Designing an antibody Fv against a Pseudomonas Sel1 repeat family protein

How does a binder cover a greasy patch that has charges around its edge? This site on a Sel1 repeat family protein from Pseudomonas offers tryptophan, valine and leucine side chains on helices, with acidic and basic residues close by. Burying nonpolar surface is generally favourable, but taking water away from a charge is costly unless a polar partner replaces it.

Target sequence: MRVAEWLLDSPRLSDSHNAKHLAGRLLKQPAREGVVAAQSRLGQLMCRECGNARDRRIGQDLLRSAARAGDRRAQQELGLIDD

Starting Fv: VH: QVQLVQSGAEVKKPGSSVKVSCKASGGFYDDDLISWVRQAPGQGLEWMGWILPHYNIINYAQKFQGRVIITADESSNTAYMELNSLKSEDTAVYYCAKIEFYYDYYRGGGPVPFFGIWGQGTMVTVSS VL: DIVLTQTPLSLPVSLGDQASISCRSSQSVLNSYGNNFLHWYLQKPGQSPKLLIYKASSRASGVPDRFSGSGSGTDFTLKISRVEAEDLGVYFCSQTYNPFALTFGAGTKLELK

Predicted complex (target, then binder):
């Protein structure tokens, strides 16, 4: 989780394919275990970087799960901040 | 408390290779990040790369790409750094260090990493 | 790569003096959350580096309060309010802003006059 956040939160590297790929690998297990921040970050990454409709749907489901748990990042990504 | 214990000093000839070990007392946790840093005599510190042993994810400093191989064996709690095609300018003390993270849950802002725990260093001398 | 420039490279002092060491970064190491990825280490003769200050101004555990760090973005300062013999050695600044290119300053040798 912490290494993934280090990779994604650097403004210089936020557009790096390598940084995004490594972060995605690190976020999968915490997201499966229900860590809300991991679901939010992985869901956002999958929705923005998806190459197919299945990955986009999985990313949206992760974002919805995180948003229901109160995660503001996920709520903003889904456009739910004013609800 | 974690300690990092490195292998002993080595004397090498130019063109050969060296492999330095770094054993973590208490083992590697899932997010443990081990870095390698060297220091030539009378010189500053130079980062070589890091490894996440649990995930086998490795990144090298650009300068060492192609000459350094960083590995880890989770079953023996040991990380390794191998430097190939040695030259006299590779004479240095080689350190392993564990990256530690500060995270302020109340203020947020994500984790801030730093070199926390350092091994004792391994002198590698390259001479003909 | 982010270049860290330390001044001075050598700092002769008498015990009890105040000491001040500068570290200037070629790029900002301040993230969008307000955290500086700039850290200070002391390396005593024959020893490994030891963390003194992380996040520009936070003292590591066990570090005396005579050590203080300040600055943000590109300009950072380490101060020792009253130098003791155990403070002698080489001080390094370090940045971890770039996960793929961690860098160090060249060091400042704190030594007796």
């Amino acid at each position: 989780m912490r290494v993934a956040e280090w990779l994604l939160d650097s403004p210089r590297l936020s557009d790096s394919h390598n940084a995004k790929h490594l972060a995605g690998r690190l976020l999968k297990q915490p997201a499966r275990e229900g860590v809300v921040a991991a679901q939010s970050r992985l869901g956002q990454l999958m929705c923005r970087e998806c190459g197919n409709a299945r990955d986009r749907r999985i990313g949206q489901d992760l974002l919805r799960s995180a948003a229901r748990a109160g995660d503001r990042r996920a709520q903003q990504e889904l456009g739910l901040i004013d609800d | 408390q974690v300690q990092l214990v490195q292998s002993g000093a080595e004397v090498k000839k130019p063109g050969s290779s060296v492999k330095v070990s770094c054993k973590a007392s208490g083992g590697f946790y899932d997010d443990d990040l081990i870095s390698w840093v060297r220091q030539a005599p009378g010189q500053g510190l130079e980062w070589m790369g890091w490894i996440l042993p649990h995930y086998n994810i490795i990144n090298y400093a650009q300068k060492f790409q192609g000459r350094v191989i960083i590995t880890a064996d989770e079953s023996s709690n040991t990380a390794y750094m191998e430097l190939n095609s040695l030259k006299s300018e590779d004479t240095a003390v080689y350190y392993c260090a564990k990256i530690e993270f500060y995270y302020d849950y109340y203020r947020g802002g994500g984790p801030v990493p730093f070199f926390g725990i350092w091994g004792q260093g391994t002198m590698v001398t390259v001479s003909s | 790569d982010i270049v860290l420039t330390q001044t001075p490279l050598s700092l002769p002092v008498s015990l009890g003096d105040q000491a001040s060491i500068s570290c200037r970064s070629s790029q900002s190491v301040l993230n969008s959350y307000g955290n500086n990825f700039l850290h200070w280490y002391l390396q005593k003769p024959g020893q490994s580096p030891k963390l003194l200050i992380y996040k520009a101004s936070s003292r590591a555990s066990g570090v005396p309060d005579r050590f203080s760090g300040s600055g943000s973005g590109t300009d950072f300062t380490l101060k020792i309010s009253r130098v003791e013999a155990e403070d002698l050695g080489v001080y390094f600044c370090s940045q971890t802003y770039n996960p793929f290119a961690l860098t160090f300053g060249a060091g400042t040798k704190l030594e007796l006059k």

All structures and binding effects here come from computation, not measurement. Binder residues carry H: for the heavy chain or L: for the light chain, and unprefixed residues belong to the target. Numbering runs sequentially along each chain and follows no antibody scheme.

In the starting model, target W6 is surrounded by H:L33, H:F101, H:P113, L:P99 and L:L102, and forms a hydrogen bond with the backbone of L:T96. CDR-H2 covers target L26, while L:F100 in CDR-L3 lies against L7, L13, A19 and L22. Each step makes one or more swaps in the reference, meaning the best design so far.

Step 1. Do L:Y33A and L:F37W leave binding unchanged? Prediction: No, binding goes down. Both sit in CDR-L1 at the fringe of the interface, where L:Y33 grazes target D9 and R73 and L:F37 grazes W6. One swap removes a ring and the other enlarges one, but the variant cannot be placed reliably on the target, so the cause is unclear. The starting design remains the reference.

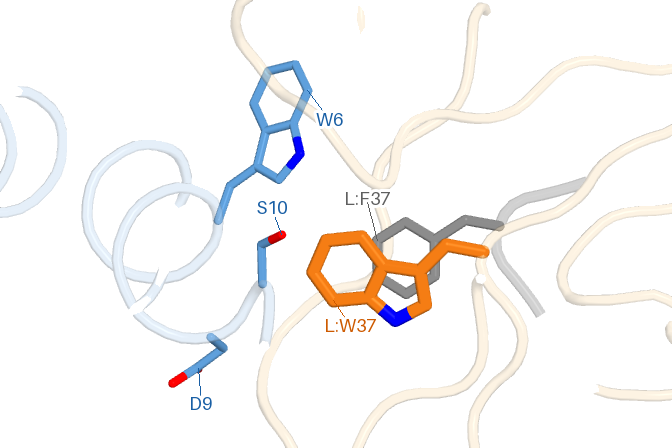
L:F37W near target W6, D9 and S10, with the old side chain gray, the new one orange and target residues blue. Dashes in these pictures mark polar contacts in a single prediction; the text goes by what most predictions agree on, which may be fewer bonds.

Step 2. Is complex formation favoured or disfavoured by L:V29L with L:L30V? Prediction: Neither; formation is about the same. These CDR-L1 positions make no lasting contact with the target before or after, which probably explains why exchanging similar aliphatic side chains matters little. Neither swap is kept.

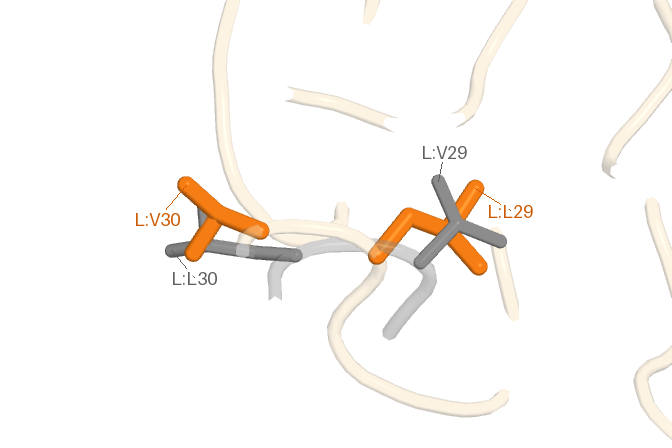
L:V29L and L:L30V, with no target residue near enough to draw.

Step 3. Would H:D31S with H:L52I be considered an affinity-maturing change? Prediction: No, it erodes affinity. H:D31 in CDR-H1 lightly touches target M1, R2 and V3, and H:L52 in CDR-H2 rests against V3 and L26. The variant has no dependable bound structure. Serine removes a negative charge near an arginine, and isoleucine moves a branch closer to the backbone; either might spoil the fit. Both are dropped.

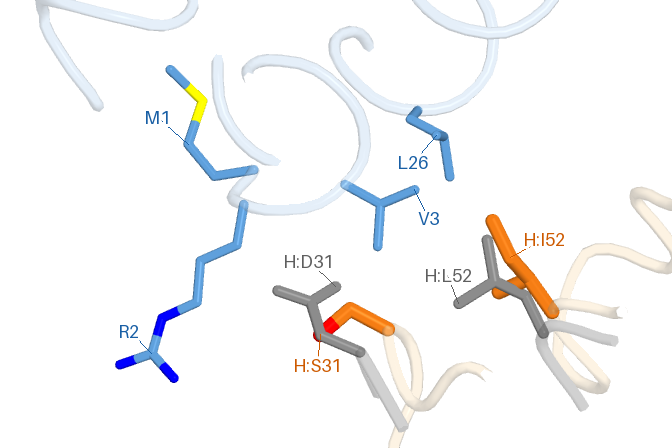
H:L52I and H:D31S with target M1, R2, V3 and L26.

Step 4. What happens to binding in the variant with H:P53V and L:F100Y? Prediction: It likely goes down. H:P53 has no steady target contact, though it may shape CDR-H2. L:F100 sits among target L7, L13, A19 and L22, nonpolar side chains that could leave a tyrosine hydroxyl without a partner. With no trustworthy model of the new complex, both explanations are guesses. The reference stands.

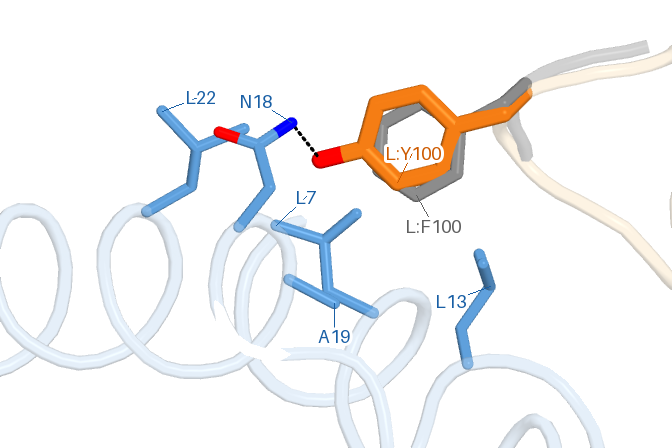
L:F100Y with target L7, L13, N18, A19 and L22.

Step 5. Does the variant with H:Y103N and L:F37W bind the target more tightly than the reference? Prediction: No; binding is weaker. H:Y103 in CDR-H3 only brushes target E5, as L:F37 does W6, and the new contacts are uncertain. L:F37W also appears in step 1, so the larger ring may crowd W6, but its companion swaps could be responsible. Neither swap is retained.

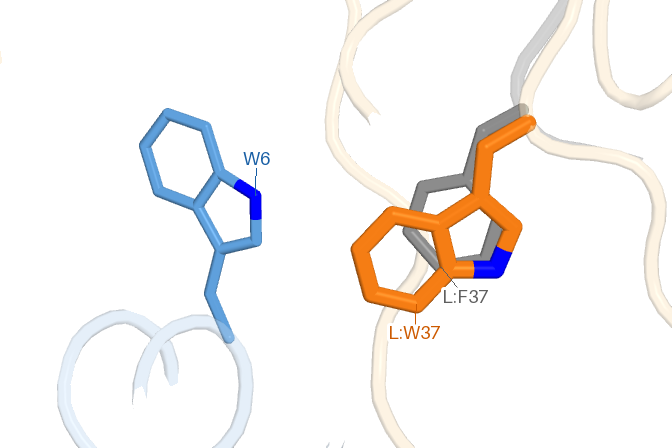
L:F37W beside target W6.

Step 6. If we make H:P111L, L:T96I and L:F100L, do we lose affinity? Prediction: Yes, affinity falls. H:P111 in CDR-H3 lies against target R2 and E5, L:T96 makes its backbone hydrogen bond to W6, and L:F100 covers the leucine-rich patch. The swaps remove a rigid proline, a hydroxyl and an aromatic ring together. No clear binding arrangement emerges to show which matters, and all are discarded.

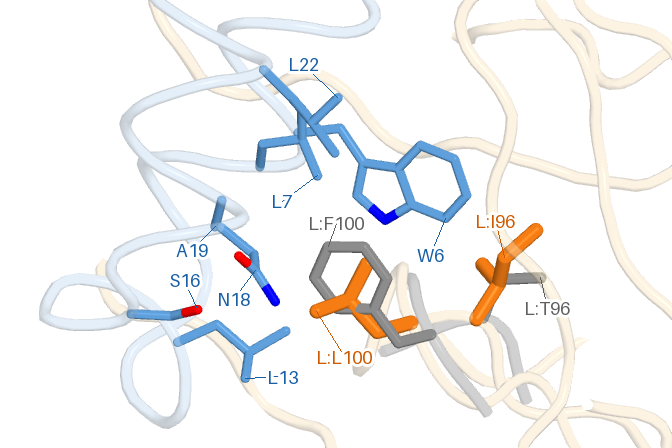
L:F100L and L:T96I with target residues including W6, L7, L13, A19 and L22.

Step 7. Does L:P99Q leave binding unchanged? Prediction: No, binding goes down. This CDR-L3 proline nestles against target W6, L7 and L13. The variant's placement is uncertain, but the loss belongs to this swap alone. Glutamine is polar and flexible, so it plausibly sacrifices both a compact nonpolar surface and a restraint on the loop. Proline stays.

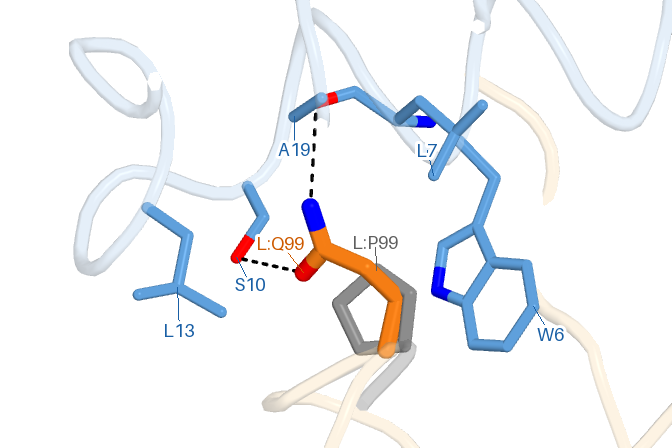
L:P99Q with target W6, L7, S10, L13 and A19.

Step 8. Is complex formation favoured or disfavoured by H:F101W, H:Y103W and L:Y97R? Prediction: Favoured. In CDR-H3, H:W101 covers target R2, V3 and W6 as phenylalanine does, while H:W103 turns a glancing touch on E5 into packing against M1, R2 and E5. In CDR-L3, L:R97 keeps tyrosine's contact with P11 and also lies against D9, forming a salt bridge to its side chain and a hydrogen bond to its backbone. Elsewhere, H:W50 meets W6 and L7, an L:D1 salt bridge replaces the L:Q27 hydrogen bond to R12, and L:P99 and L:F100 leave L13. Broader rings and charge pairing may both help, but their shares cannot be separated here. The variant becomes the reference.

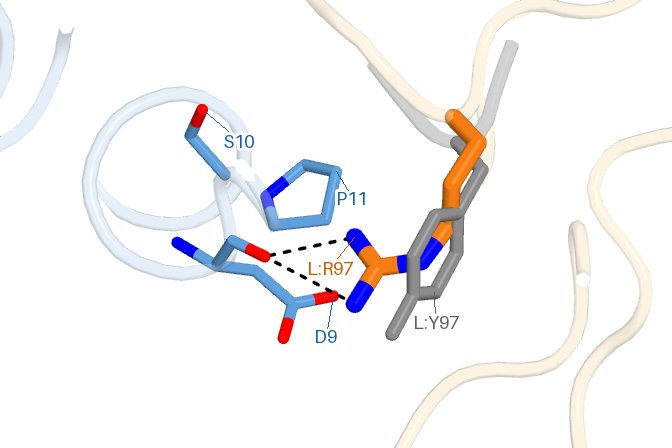
L:Y97R with target D9, S10 and P11.

Step 9. Would L:R97L with L:P99S count as affinity maturation? Prediction: No, it erodes affinity. L:L97 still reaches target P11 but loses arginine's interactions with D9. L:S99 keeps proline's contacts with W6 and L7 but loses the one with S10. The missing charge pair is a plausible cause, though a looser loop could contribute. Both swaps are set aside.

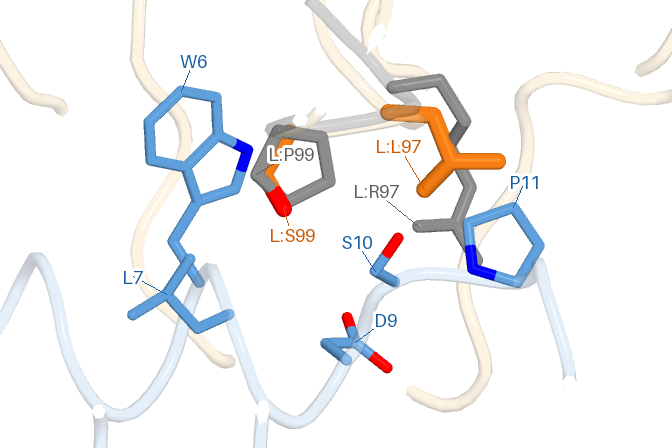
L:R97L and L:P99S with target W6, L7, D9, S10 and P11.

Step 10. What happens to binding in the H:P113G variant? Prediction: It likely goes up. This CDR-H3 proline rests on target W6, whereas glycine makes no persistent contact; elsewhere, L:F100 picks up S10. These contacts do not readily explain the gain. Glycine's backbone freedom may let the loop settle more comfortably. The swap joins the reference.

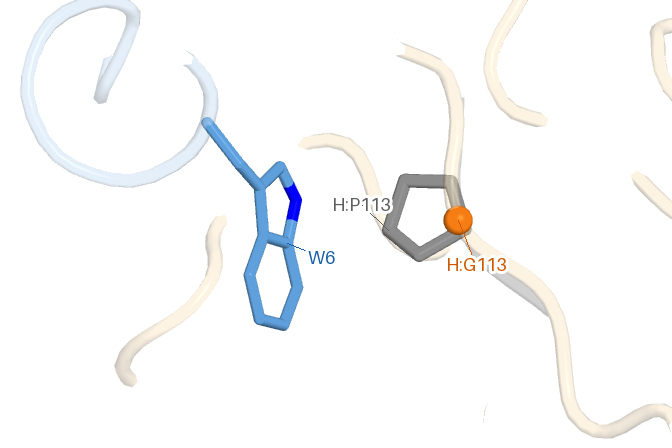
H:P113G near target W6.

Step 11. Does the L:R97Y variant bind more tightly than the reference? Prediction: No; binding is far weaker. Restoring the original tyrosine removes the guanidinium group that pairs with target D9, and the complex can no longer be modelled with confidence. Both residues can reach P11 in earlier models, so arginine's salt bridge and hydrogen bond to D9 are the likely difference. This single swap isolates the value of L:R97, which stays.

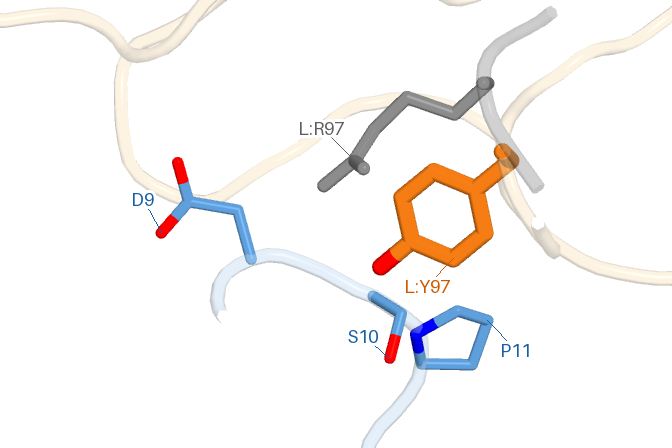
L:R97Y with target D9, S10 and P11.

Step 12. If we make H:Y55F, L:F37W and L:T96S, do we lose affinity? Prediction: Yes, affinity falls sharply. In the reference, H:Y55 in CDR-H2 leans on target L26, L:F37 skims W6 and D9, and the L:T96 backbone bonds to W6. The variant's contacts are unresolved. L:F37W is again a suspect, but the lost tyrosine hydroxyl or threonine methyl could also matter. None is carried forward.

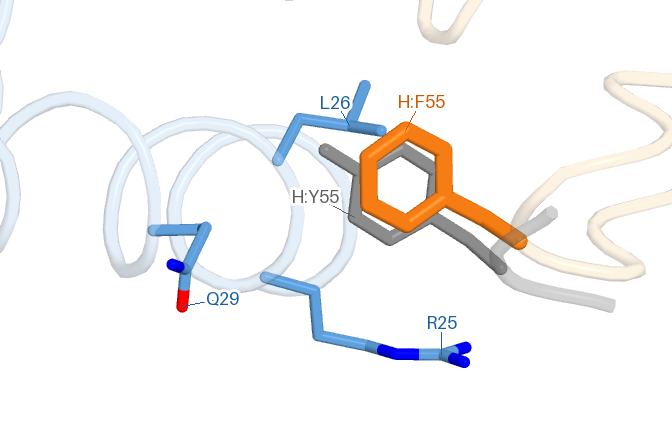
H:Y55F with target R25, L26 and Q29.

Step 13. Do H:N59G, L:N98D and L:L102F leave binding unchanged? Prediction: No, binding goes down a great deal. In CDR-H2, glycine gives up faint contacts with target N18 and L22. In CDR-L3, L:D98 trades asparagine's P11 contact for packing and a salt bridge with R12, and L:F102 meets W6 as leucine does. Elsewhere, H:Y105 loses A37, and L:F100 gains L22 but loses S10 and D15. The bulkier ring may shift the interface, though no swap is isolated. A new salt bridge is evidently no guarantee of a better design, and the reference holds.

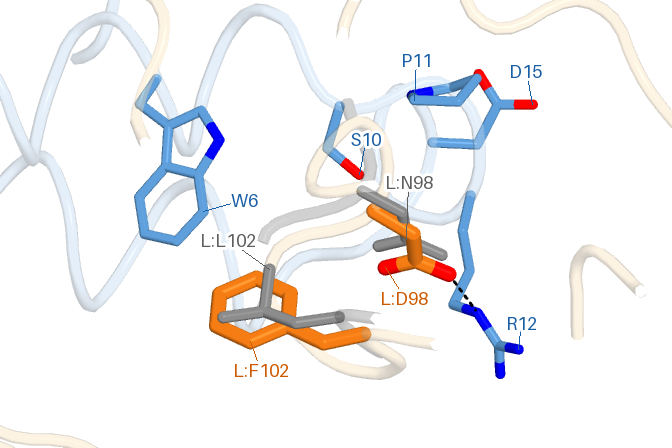
L:N98D and L:L102F with target W6, S10, P11, R12 and D15.

Step 14. Is complex formation favoured or disfavoured by H:W101M with L:R97W? Prediction: Strongly disfavoured. A narrow, flexible chain replaces the broad ring over target R2, V3 and W6, and a neutral ring replaces the partner of D9. No convincing complex results. Given step 11, losing arginine could be enough, so methionine's own effect is unknown. Both swaps are dropped.

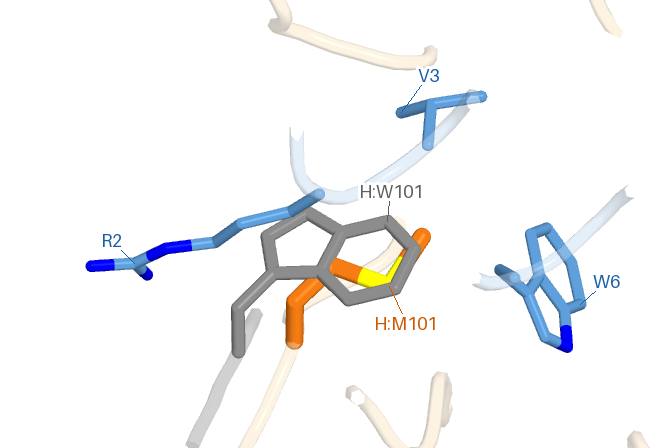
H:W101M with target R2, V3 and W6.

Step 15. Would H:L33M with L:N98H be considered an affinity-maturing change? Prediction: Yes, it matures affinity. H:M33 in CDR-H1 keeps leucine's contacts with target V3 and W6, and L:H98 keeps P11 while also reaching R12. The unchanged H:D31 now presses against V3 and hydrogen-bonds to the backbone of R2 and V3, while L:F100 releases S10. Methionine may let CDR-H1 sit closer, and histidine may cover the target loop more fully; either could supply the gain. Both enter the reference.

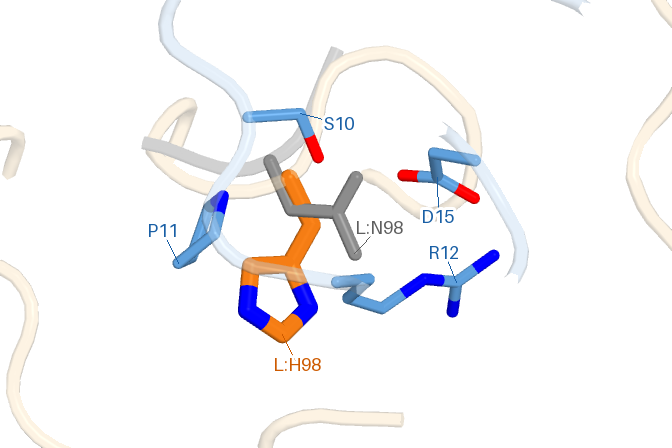
L:N98H with target S10, P11, R12 and D15.

Step 16. What happens to binding with H:D31G, H:L52Y and L:A101P? Prediction: It likely goes down steeply. Glycine removes the carboxylate that pairs with target R2 beside the backbone of R2 and V3. Tyrosine adds bulk where H:L52 fits against V3 and L26, and proline constrains CDR-L3 where L:A101 just reaches R12. Any of these could hurt, and the variant has no reliable bound position to settle it. The reference is retained.

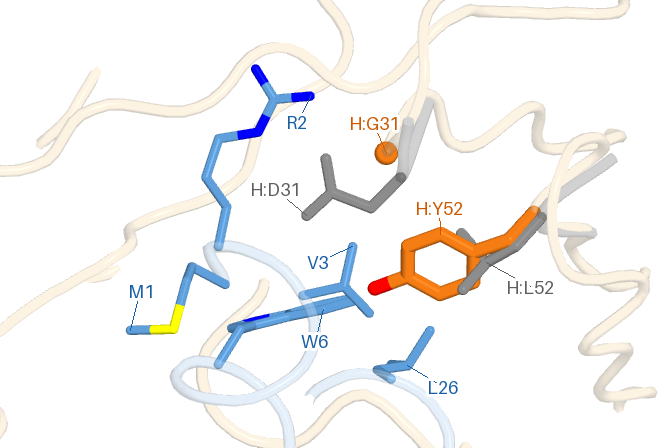
H:D31G and H:L52Y laid onto the earlier design's pose, with target M1, R2, V3, W6 and L26.

The best design overall is the reference from step 15, carrying H:L33M, H:F101W, H:Y103W, H:P113G, L:Y97R and L:N98H. It is predicted to bind far better than the start, with moderate confidence in the modelled interface.

Final Fv: VH: QVQLVQSGAEVKKPGSSVKVSCKASGGFYDDDMISWVRQAPGQGLEWMGWILPHYNIINYAQKFQGRVIITADESSNTAYMELNSLKSEDTAVYYCAKIEWYWDYYRGGGPVGFFGIWGQGTMVTVSS VL: DIVLTQTPLSLPVSLGDQASISCRSSQSVLNSYGNNFLHWYLQKPGQSPKLLIYKASSRASGVPDRFSGSGSGTDFTLKISRVEAEDLGVYFCSQTRHPFALTFGAGTKLELK

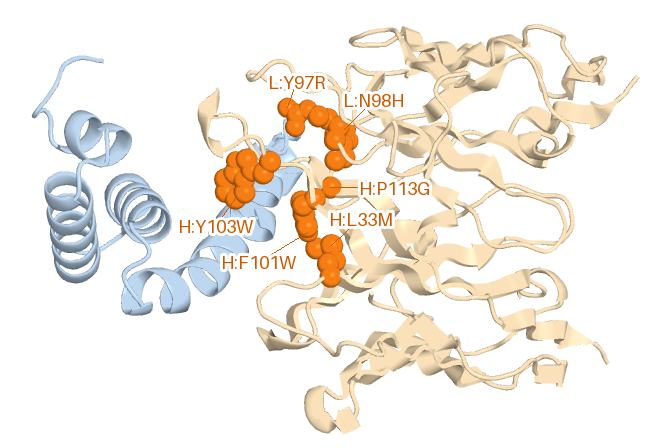
The final complex, with the target pale blue, the binder pale orange and side chains that differ from the start as orange spheres.

What does this target want from a binder? The predictions favour a nonpolar cradle for target V3, W6 and L7, built from methionine at H:33, tryptophans at H:50 and H:101, proline at L:99 and leucine at L:102, with the L:T96 backbone bonding to W6. H:L52, H:Y55, H:I57 and L:F100 extend the cover toward L22 and L26, while H:W103 and H:P111 lie over R2 and E5. At H:113, glycine is preferred to proline even without a steady contact.

Around the rim, the predictions favour complementary charges. The best supported is arginine at L:97, facing target D9. The final model also pairs H:D31 and H:D32 with R2 and L:D1 with R12, and lays L:H98 across P11 and R12.

The clearest things to avoid are giving up L:R97 and putting glutamine in place of L:P99. The predictions also caution against tryptophan at L:37 and against replacing H:D31, H:L52, L:T96 or L:F100, though that evidence comes only from combined swaps.